A nanobody against a helical face of a CHASE3 domain protein

A lone lysine stands just beyond a cluster of acidic side chains on a helical face of the CHASE3 domain-containing protein from Cytobacillus praedii. That face was the site for a nanobody design, which was mutated by script. Every structure here was predicted, and binding changes were judged from a model's assessment of the interface, without laboratory measurement.

Target sequence: MTGTPVCWTKMFKSFLSFKDFKEDLMIESDGIRGYLLSGDSIYLTDYDMARKRLHQRIEELMKTTVDNDAKQIVTELRNLHTNFEDISDSAIKFKITNNEAS

Starting nanobody, numbered sequentially along its chain: QVQLVESGGGLAKPGGSLRLSCVATGTLSDRNPMGWYRQAPGKDRELVAEIARGGSTKYADSVKGRFTISRDDAKNAVYLQMSDLKSEDTAVYYCNIDDITISGGRATYDNYWGQGTRVTVSS

Backbone model:
Amino acid sequence: MTGTPVCWTKMFKSFLSFKDFKEDLMIESDGIRGYLLSGDSIYLTDYDMARKRLHQRIEELMKTTVDNDAKQIVTELRNLHTNFEDISDSAIKFKITNNEAS
Amino acid sequence: QVQLVESGGGLAKPGGSLRLSCVATGTLSDRNPMGWYRQAPGKDRELVAEIARGGSTKYADSVKGRFTISRDDAKNAVYLQMSDLKSEDTAVYYCNIDDITISGGRATYDNYWGQGTRVTVSS
Repeated sequence: MTGTPVCWTKMFKSFLSFKDFKEDLMIESDGIRGYLLSGDSIYLTDYDMARKRLHQRIEELMKTTVDNDAKQIVTELRNLHTNFEDISDSAIKFKITNNEAS
Repeated sequence: QVQLVESGGGLAKPGGSLRLSCVATGTLSDRNPMGWYRQAPGKDRELVAEIARGGSTKYADSVKGRFTISRDDAKNAVYLQMSDLKSEDTAVYYCNIDDITISGGRATYDNYWGQGTRVTVSS
């Protein structure tokens, strides 16, 4: 065995995925906050697109992550995002129903 | 439009088990929390369990550890596994789906309910 190119590649992929995940979380979070505060459609669009990208990234990480410790981290990130989506769903529902009830 | 069909209710003894099923017909968005509510005679309808599309769950305190909610997105179905049933669980159980659609920078909301399935727990 002449080296560990799998380890280097795995570490590089994990770093890129983590940065991409963090960026989309920020776009998602800023989008939902902007929408809830202003009702502006651009914020809701940003939120929904980032949310969908996060789903795709998480699923890709689950499929490609083979290390058990790393897979546990990905599972925890998925759970955190799911909780955020649940809160966001409740807030969107509340905003929609309050506007219609006016 | 979307219709919900519940099944699996019936008579059980204390300590017994039942499994409720709810199947939705029609097209749902990708944001559809699904849930079970119940209403005992003379009481208000209360949340029993809710599950988001991503699998996050929420339970009423009275059923934690005894009931398990799950979903099958390929079948547009939600299930409630009820274990260690008690007489206090006697009620009509209703399936509920909230469907939030985001398109063109707008969010819309539709709320669907089933007809209910009766659960009776008696000694």

The starting design was the first running best. Its CDR1 loop met the target's Tyr47, Arg51 and Asp89, while CDR3 paired with target Lys93 and covered nonpolar groups nearby.

The first mutant combined p.Arg31Asn in CDR1, p.Ser56Gly in CDR2 and p.Ile102Ser in CDR3. Arg31 had hydrogen-bonded to target Tyr47 and paired with Asp89, Ser56 had grazed target Asn83 and Asp86, and Ile102 had rested on target Leu44, Tyr47 and Asp48. Computed binding went down, and no reliable pose emerged. Shortening Arg31 and Ile102 probably removed useful contacts.

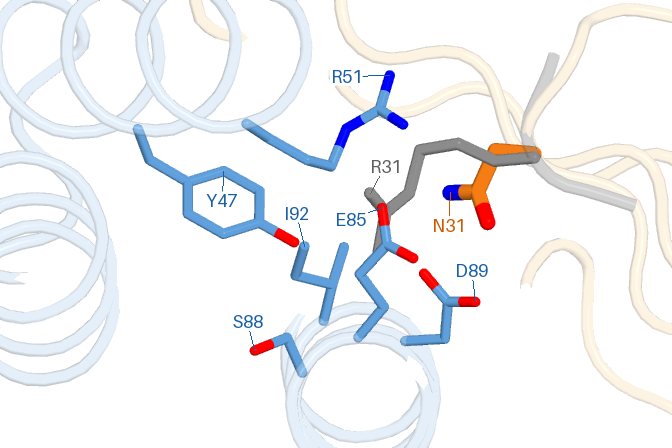
The p.Arg31Asn swap, overlaid on the earlier pose near target Tyr47, Arg51 and Asp89, with the old side chain gray, the new one orange and target residues blue. Dashes in these pictures mark polar contacts in a single prediction; the discussion ignores those that don't recur across predictions.

Next, p.Ser56Ala accompanied p.Ile100Asp. Ser56 had only skimmed the target, whereas Ile100 in CDR3 had lain against target Asp89. This mutant ranked far lower and could not be placed with confidence. A carboxylate facing Asp89 would plausibly be repelled.

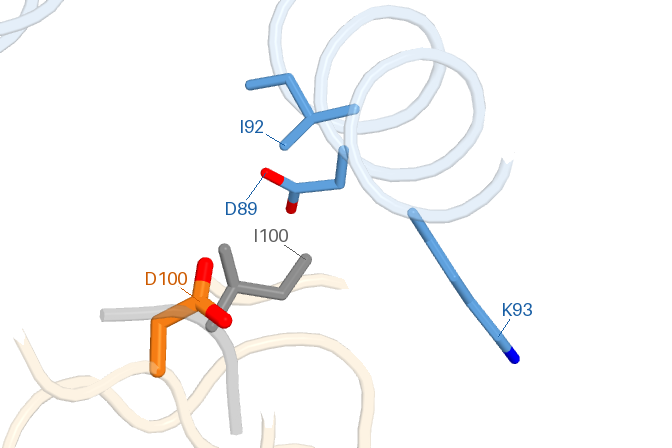
The p.Ile100Asp swap, overlaid on the earlier pose beside target Asp89, Ile92 and Lys93.

The swaps p.Ala52Leu and p.Ala107Leu enlarged a CDR2 residue that brushed target Asp86 and a CDR3 residue that touched target Ile96. Computed binding went up, making this the running best. Leu52 settled against target Asp86, and Leu107 reached target Tyr35, Leu44 and Ile92, a hydrophobic patch that likely suited it. Binder Glu50 also gained a salt bridge to target Lys93, and Gly54 a backbone hydrogen bond to target Asp86.

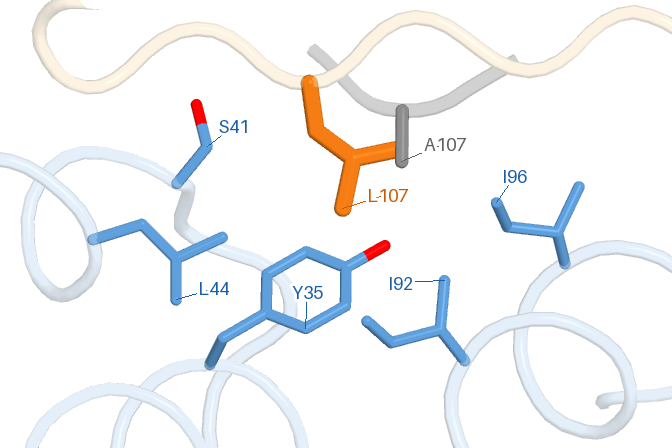
The p.Ala107Leu swap among target Tyr35, Leu44, Ile92 and Ile96.

On that background came p.Arg31Trp and p.Ile100Lys. Arg31 had bridged target Tyr47 and Asp89, and Ile100 now contacted target Ile92 as well as Asp89. The pair ranked far lower, with no dependable pose. Tryptophan could not keep the salt bridge, and lysine may have been ill-suited to a partly nonpolar spot.

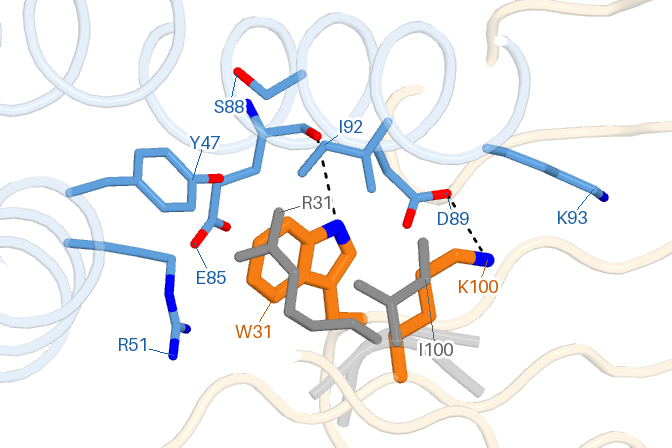
The p.Arg31Trp and p.Ile100Lys swaps near target Tyr47, Asp89 and Ile92.

Another mutant joined p.Asp30Ser to p.Ser56Leu. Asp30 in CDR1 had formed a salt bridge with target Arg51, and Ser56 had by now hydrogen-bonded to target Asp86. Computed binding fell steeply and the pose became uncertain. Either lost side-chain interaction could have been responsible.

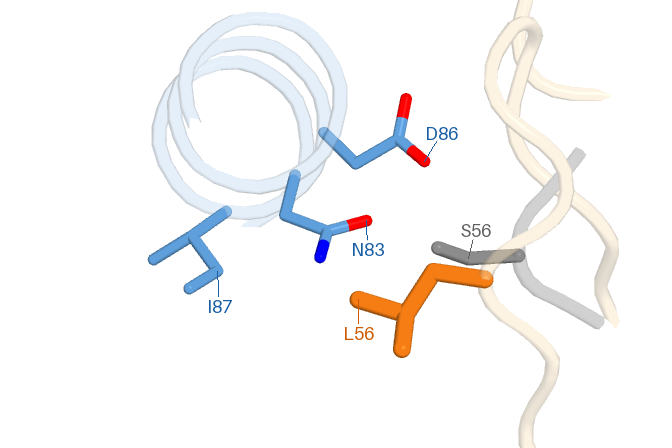
The p.Ser56Leu swap beside target Asn83, Asp86 and Ile87.

The swaps p.Leu52Gly and p.Ser56Phe altered CDR2 residues that both pressed on target Asp86. The ranking hardly moved, so the running best stayed. Gly52 made only slight contact, while Phe56 lay against target Asp86 and kept the backbone hydrogen bond. Bulk added at one position may have offset bulk removed at the other.

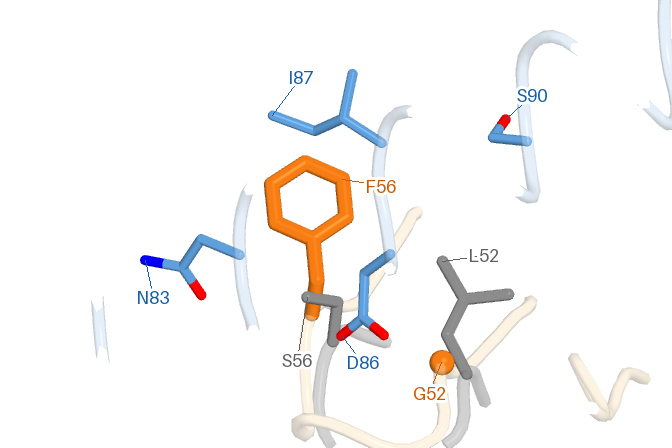
The p.Leu52Gly and p.Ser56Phe swaps around target Asn83, Asp86 and Ser90.

In CDR3, p.Ile100His came with p.Gly105Thr. Ile100 had covered target Asp89 and Ile92, and the backbone of Gly105 had hydrogen-bonded to target Ser41. The mutant ranked far lower and lacked a trustworthy pose. Histidine may have fitted poorly, or threonine may have hindered a loop shape that glycine allowed.

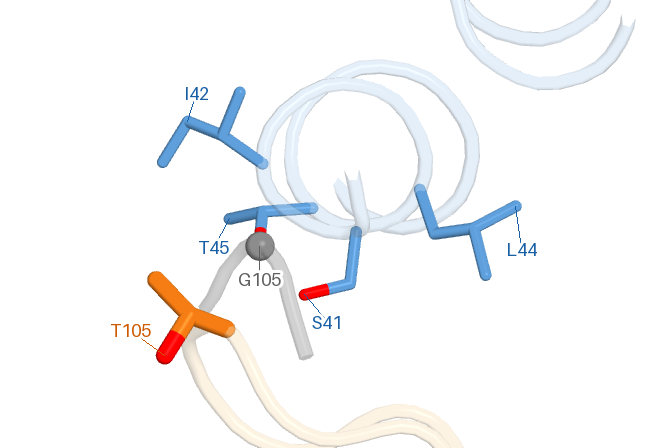
The p.Gly105Thr swap near target Ser41, Leu44 and Thr45.

The swaps p.Pro33Ile in CDR1 and p.Gly104Glu in CDR3 replaced residues that scarcely reached target Asp89 and Thr45, respectively. This mutant ranked higher and became the running best. Ile33 nestled against target Asp89 and Lys93, whereas Glu104 merely brushed target Asp48. Packing by the isoleucine seemed the likelier cause, although neither swap was tested alone.

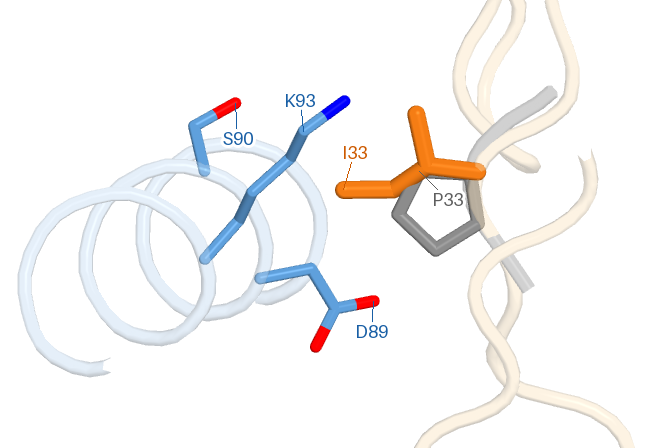
The p.Pro33Ile swap facing target Asp89, Ser90 and Lys93.

Then p.Leu52Gln was paired with p.Tyr109Asp. Leu52 had contacted target Asp86 and Ser90, and Tyr109 in CDR3 had lain across target Lys93 and Ile96. Computed binding dropped sharply. Gln52 hydrogen-bonded to both of the leucine's partners, but Asp109 kept only target Ile96, and binder Ile33 and Ile100 lost packing. The ring, well shaped to cover a lysine's hydrocarbon stem, was probably missed.

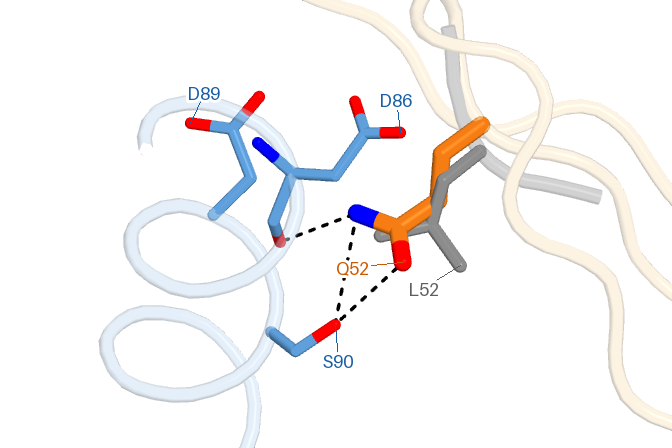
The p.Leu52Gln swap beside target Asp86, Asp89 and Ser90.

The swap p.Ser56Leu returned, now with p.Arg106Ser in CDR3. Ser56 had hydrogen-bonded to target Asp86, and Arg106 had no lasting partner. Computed binding was essentially unchanged, and neither swap was kept. Leu56 packed against target Asp86, which accepted hydrogen bonds from the binder backbone at positions 55 and 56. This tolerance suggested that losing Asp30 had caused the earlier fall, though the background differed.

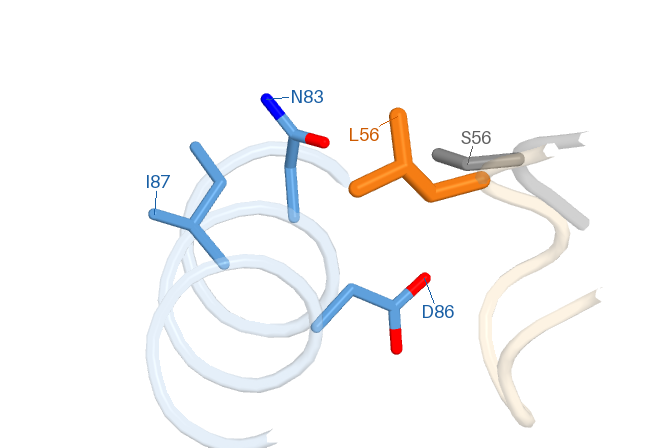
The p.Ser56Leu swap with target Asn83, Asp86 and Ile87.

A triple mutant carried p.Leu52Phe, p.Ser56Leu and p.Asn111Ser. Leu52 had touched target Asp86 and Ser90, Ser56 had bonded to target Asp86, and Asn111 in CDR3 had no steady contact. Computed binding rose, and all three swaps entered the running best. Phe52 spread across target Asp86, Asp89 and Ser90, Leu56 repeated its contacts, and Ser111 remained free. Binder Lys58 gained a hydrogen bond to target Ser90. A closer fit of CDR2 along the helix may have explained the gain.

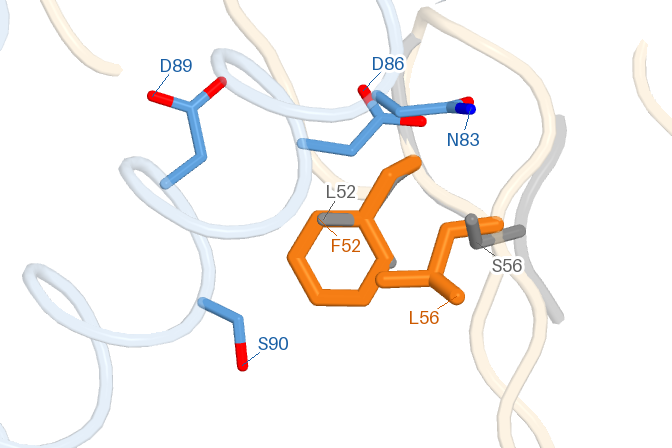
The p.Leu52Phe and p.Ser56Leu swaps along target Asn83, Asp86, Asp89 and Ser90.

Next came p.Arg31Ile with p.Phe52Leu. Arg31 had engaged target Tyr47, Arg51 and Asp89, and Phe52 had covered target Asp86, Asp89 and Ser90. The mutant ranked lower. Leu52 kept the same partners, and Ile31 leaned on target Arg51 and Asp89 but lost the hydrogen bond and salt bridge. Binder Arg53 paired with target Asp89 instead, apparently without making up the loss.

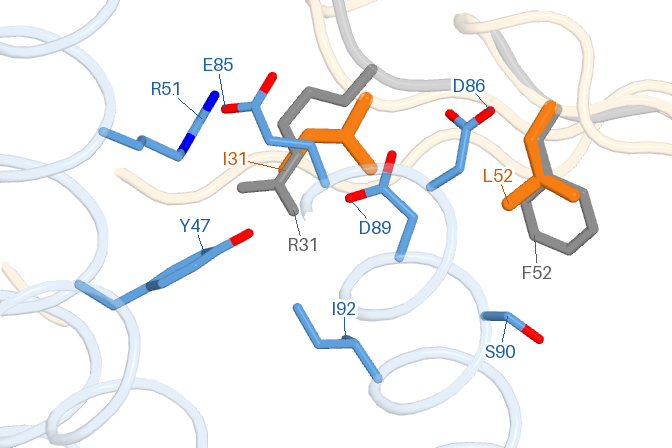
The p.Arg31Ile and p.Phe52Leu swaps near target Tyr47, Arg51, Asp86 and Asp89.

The swaps p.Arg53Tyr and p.Leu107Asn changed a CDR2 residue that grazed target Asp86 and the leucine lying on target Tyr35 and Ile92. Down went computed binding. Tyr53 remained marginal, while Asn107 left both partners for target Leu44. A polar amide was probably a poor match for this hydrophobic patch.

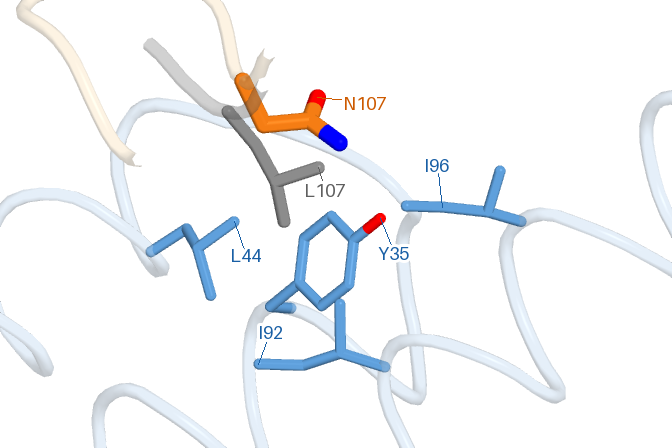
The p.Leu107Asn swap among target Tyr35, Leu44, Ile92 and Ile96.

Amides were also introduced by p.Glu50Gln, p.Ile102Asn and p.Tyr109Asn. Glu50 had paired with target Lys93, Ile102 had covered target Leu44, Tyr47 and Asp48, and Tyr109 had spanned target Lys93 and Ile96. This mutant ranked far lower. Gln50 had no steady partner, Asn102 only skimmed target Asp48, and Asn109 gave up target Lys93 while hydrogen-bonding to target Glu100. That new bond seemingly could not replace the lost charge pairing and packing.

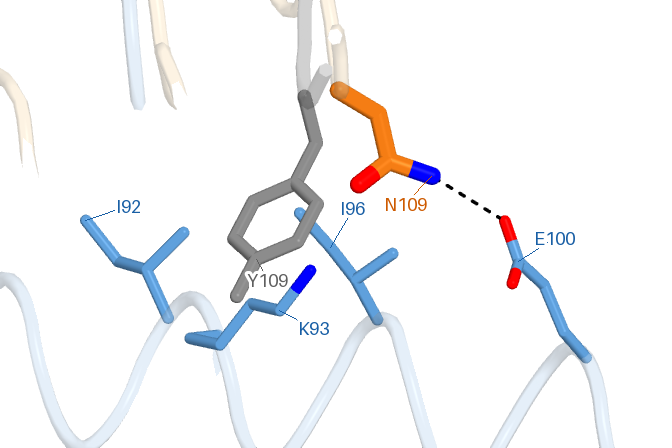
The p.Tyr109Asn swap near target Lys93, Ile96 and Glu100.

In another mutant, p.Arg31Lys joined p.Phe52Leu, replacing the arginine between target Tyr47 and Asp89 and the ring over target Asp86, Asp89 and Ser90. Computed binding held level, and the running best stood. Lys31 kept the hydrogen bond to target Tyr47 and paired with both Glu85 and Asp89, while Leu52 preserved the packing. Only position 31 distinguished this from the lower-ranking Ile31 mutant, which pointed to a preference for a long, positive side chain there.

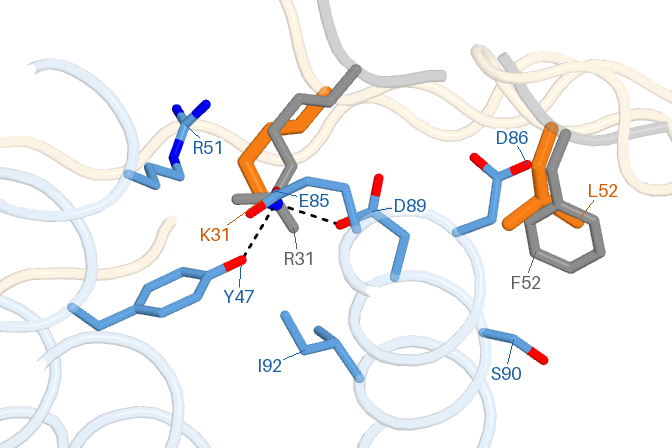
The p.Arg31Lys and p.Phe52Leu swaps near target Tyr47, Glu85, Asp86 and Asp89.

The swaps p.Phe52Asn and p.Leu56His put polar groups in place of residues packed against target Asp86. The mutant ranked about the same and was not kept. Asn52 hydrogen-bonded to target Ser90 and the Asp86 backbone, while His56 bonded to target Asp86 and touched Asn83. This polar stretch of helix appeared to accept hydrogen bonds in place of nonpolar bulk.

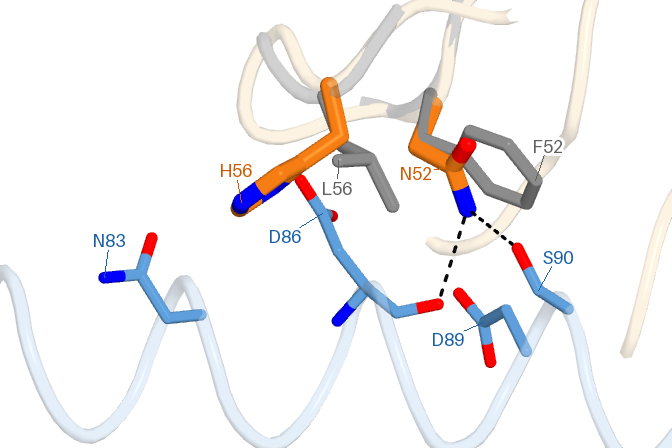
The p.Phe52Asn and p.Leu56His swaps beside target Asn83, Asp86 and Ser90.

A further mutant combined p.Arg31Phe, p.Asp98Tyr and p.Ile102Asp. Arg31 and the CDR3 residue Asp98 had formed salt bridges to target Asp89 and Lys93, respectively, and Ile102 had rested on target Leu44, Tyr47 and Asp48. Computed binding went far down, and the pose shifted. Phe31 lay against target Tyr47, Asp89 and Ile92, and Tyr98 against target Lys93 and Ile96, but the salt bridges were gone. Asp102 lost steady contact, perhaps repelled by target Asp48.

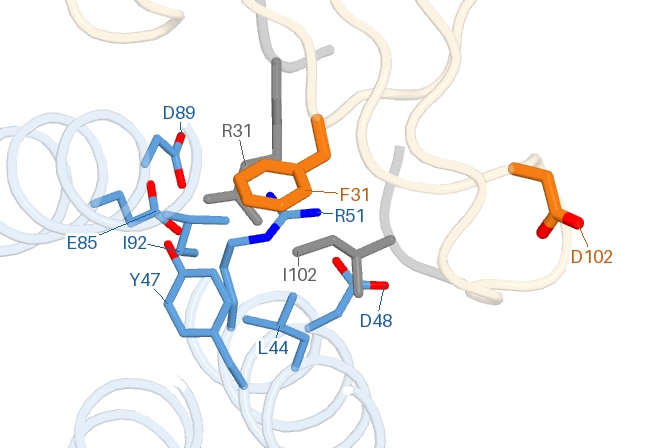
The p.Arg31Phe and p.Ile102Asp swaps near target Leu44, Tyr47, Asp48 and Asp89.

The best design overall carried p.Pro33Ile, p.Ala52Phe, p.Ser56Leu, p.Gly104Glu, p.Ala107Leu and p.Asn111Ser. It ranked far higher than the start, and its interface was predicted with moderate confidence.

Final sequence: QVQLVESGGGLAKPGGSLRLSCVATGTLSDRNIMGWYRQAPGKDRELVAEIFRGGLTKYADSVKGRFTISRDDAKNAVYLQMSDLKSEDTAVYYCNIDDITISEGRLTYDSYWGQGTRVTVSS

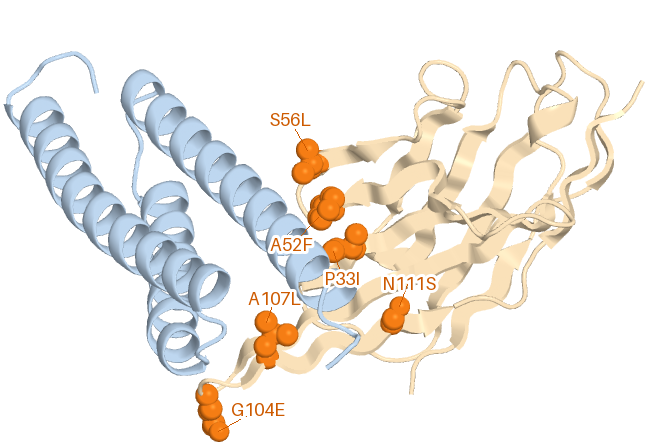
The whole final complex, with the target pale blue, the binder pale orange and side chains that differ from the start as orange spheres.

For this target, the predictions favored matched charges beside hydrophobic packing, although swaps always came in groups and most individual roles were inferred. The favored binder offered Asp30 to target Arg51, arginine or lysine at position 31 to target Tyr47 and Asp89, and Glu50 and Asp98 to target Lys93. Its nonpolar contacts came from Ile33 and Ile100 near target Asp89, Ile102 on target Leu44 and Tyr47, Leu107 on target Tyr35 and Ile92, and Tyr109 over target Lys93 and Ile96. Binder positions 52 and 56 accepted varied side chains, with the CDR2 backbone bonding to target Asp86. The predictions argued against neutralizing the charged anchors, placing polar or charged residues at binder positions 100, 102 and 107, and trading Tyr109 for a small polar side chain.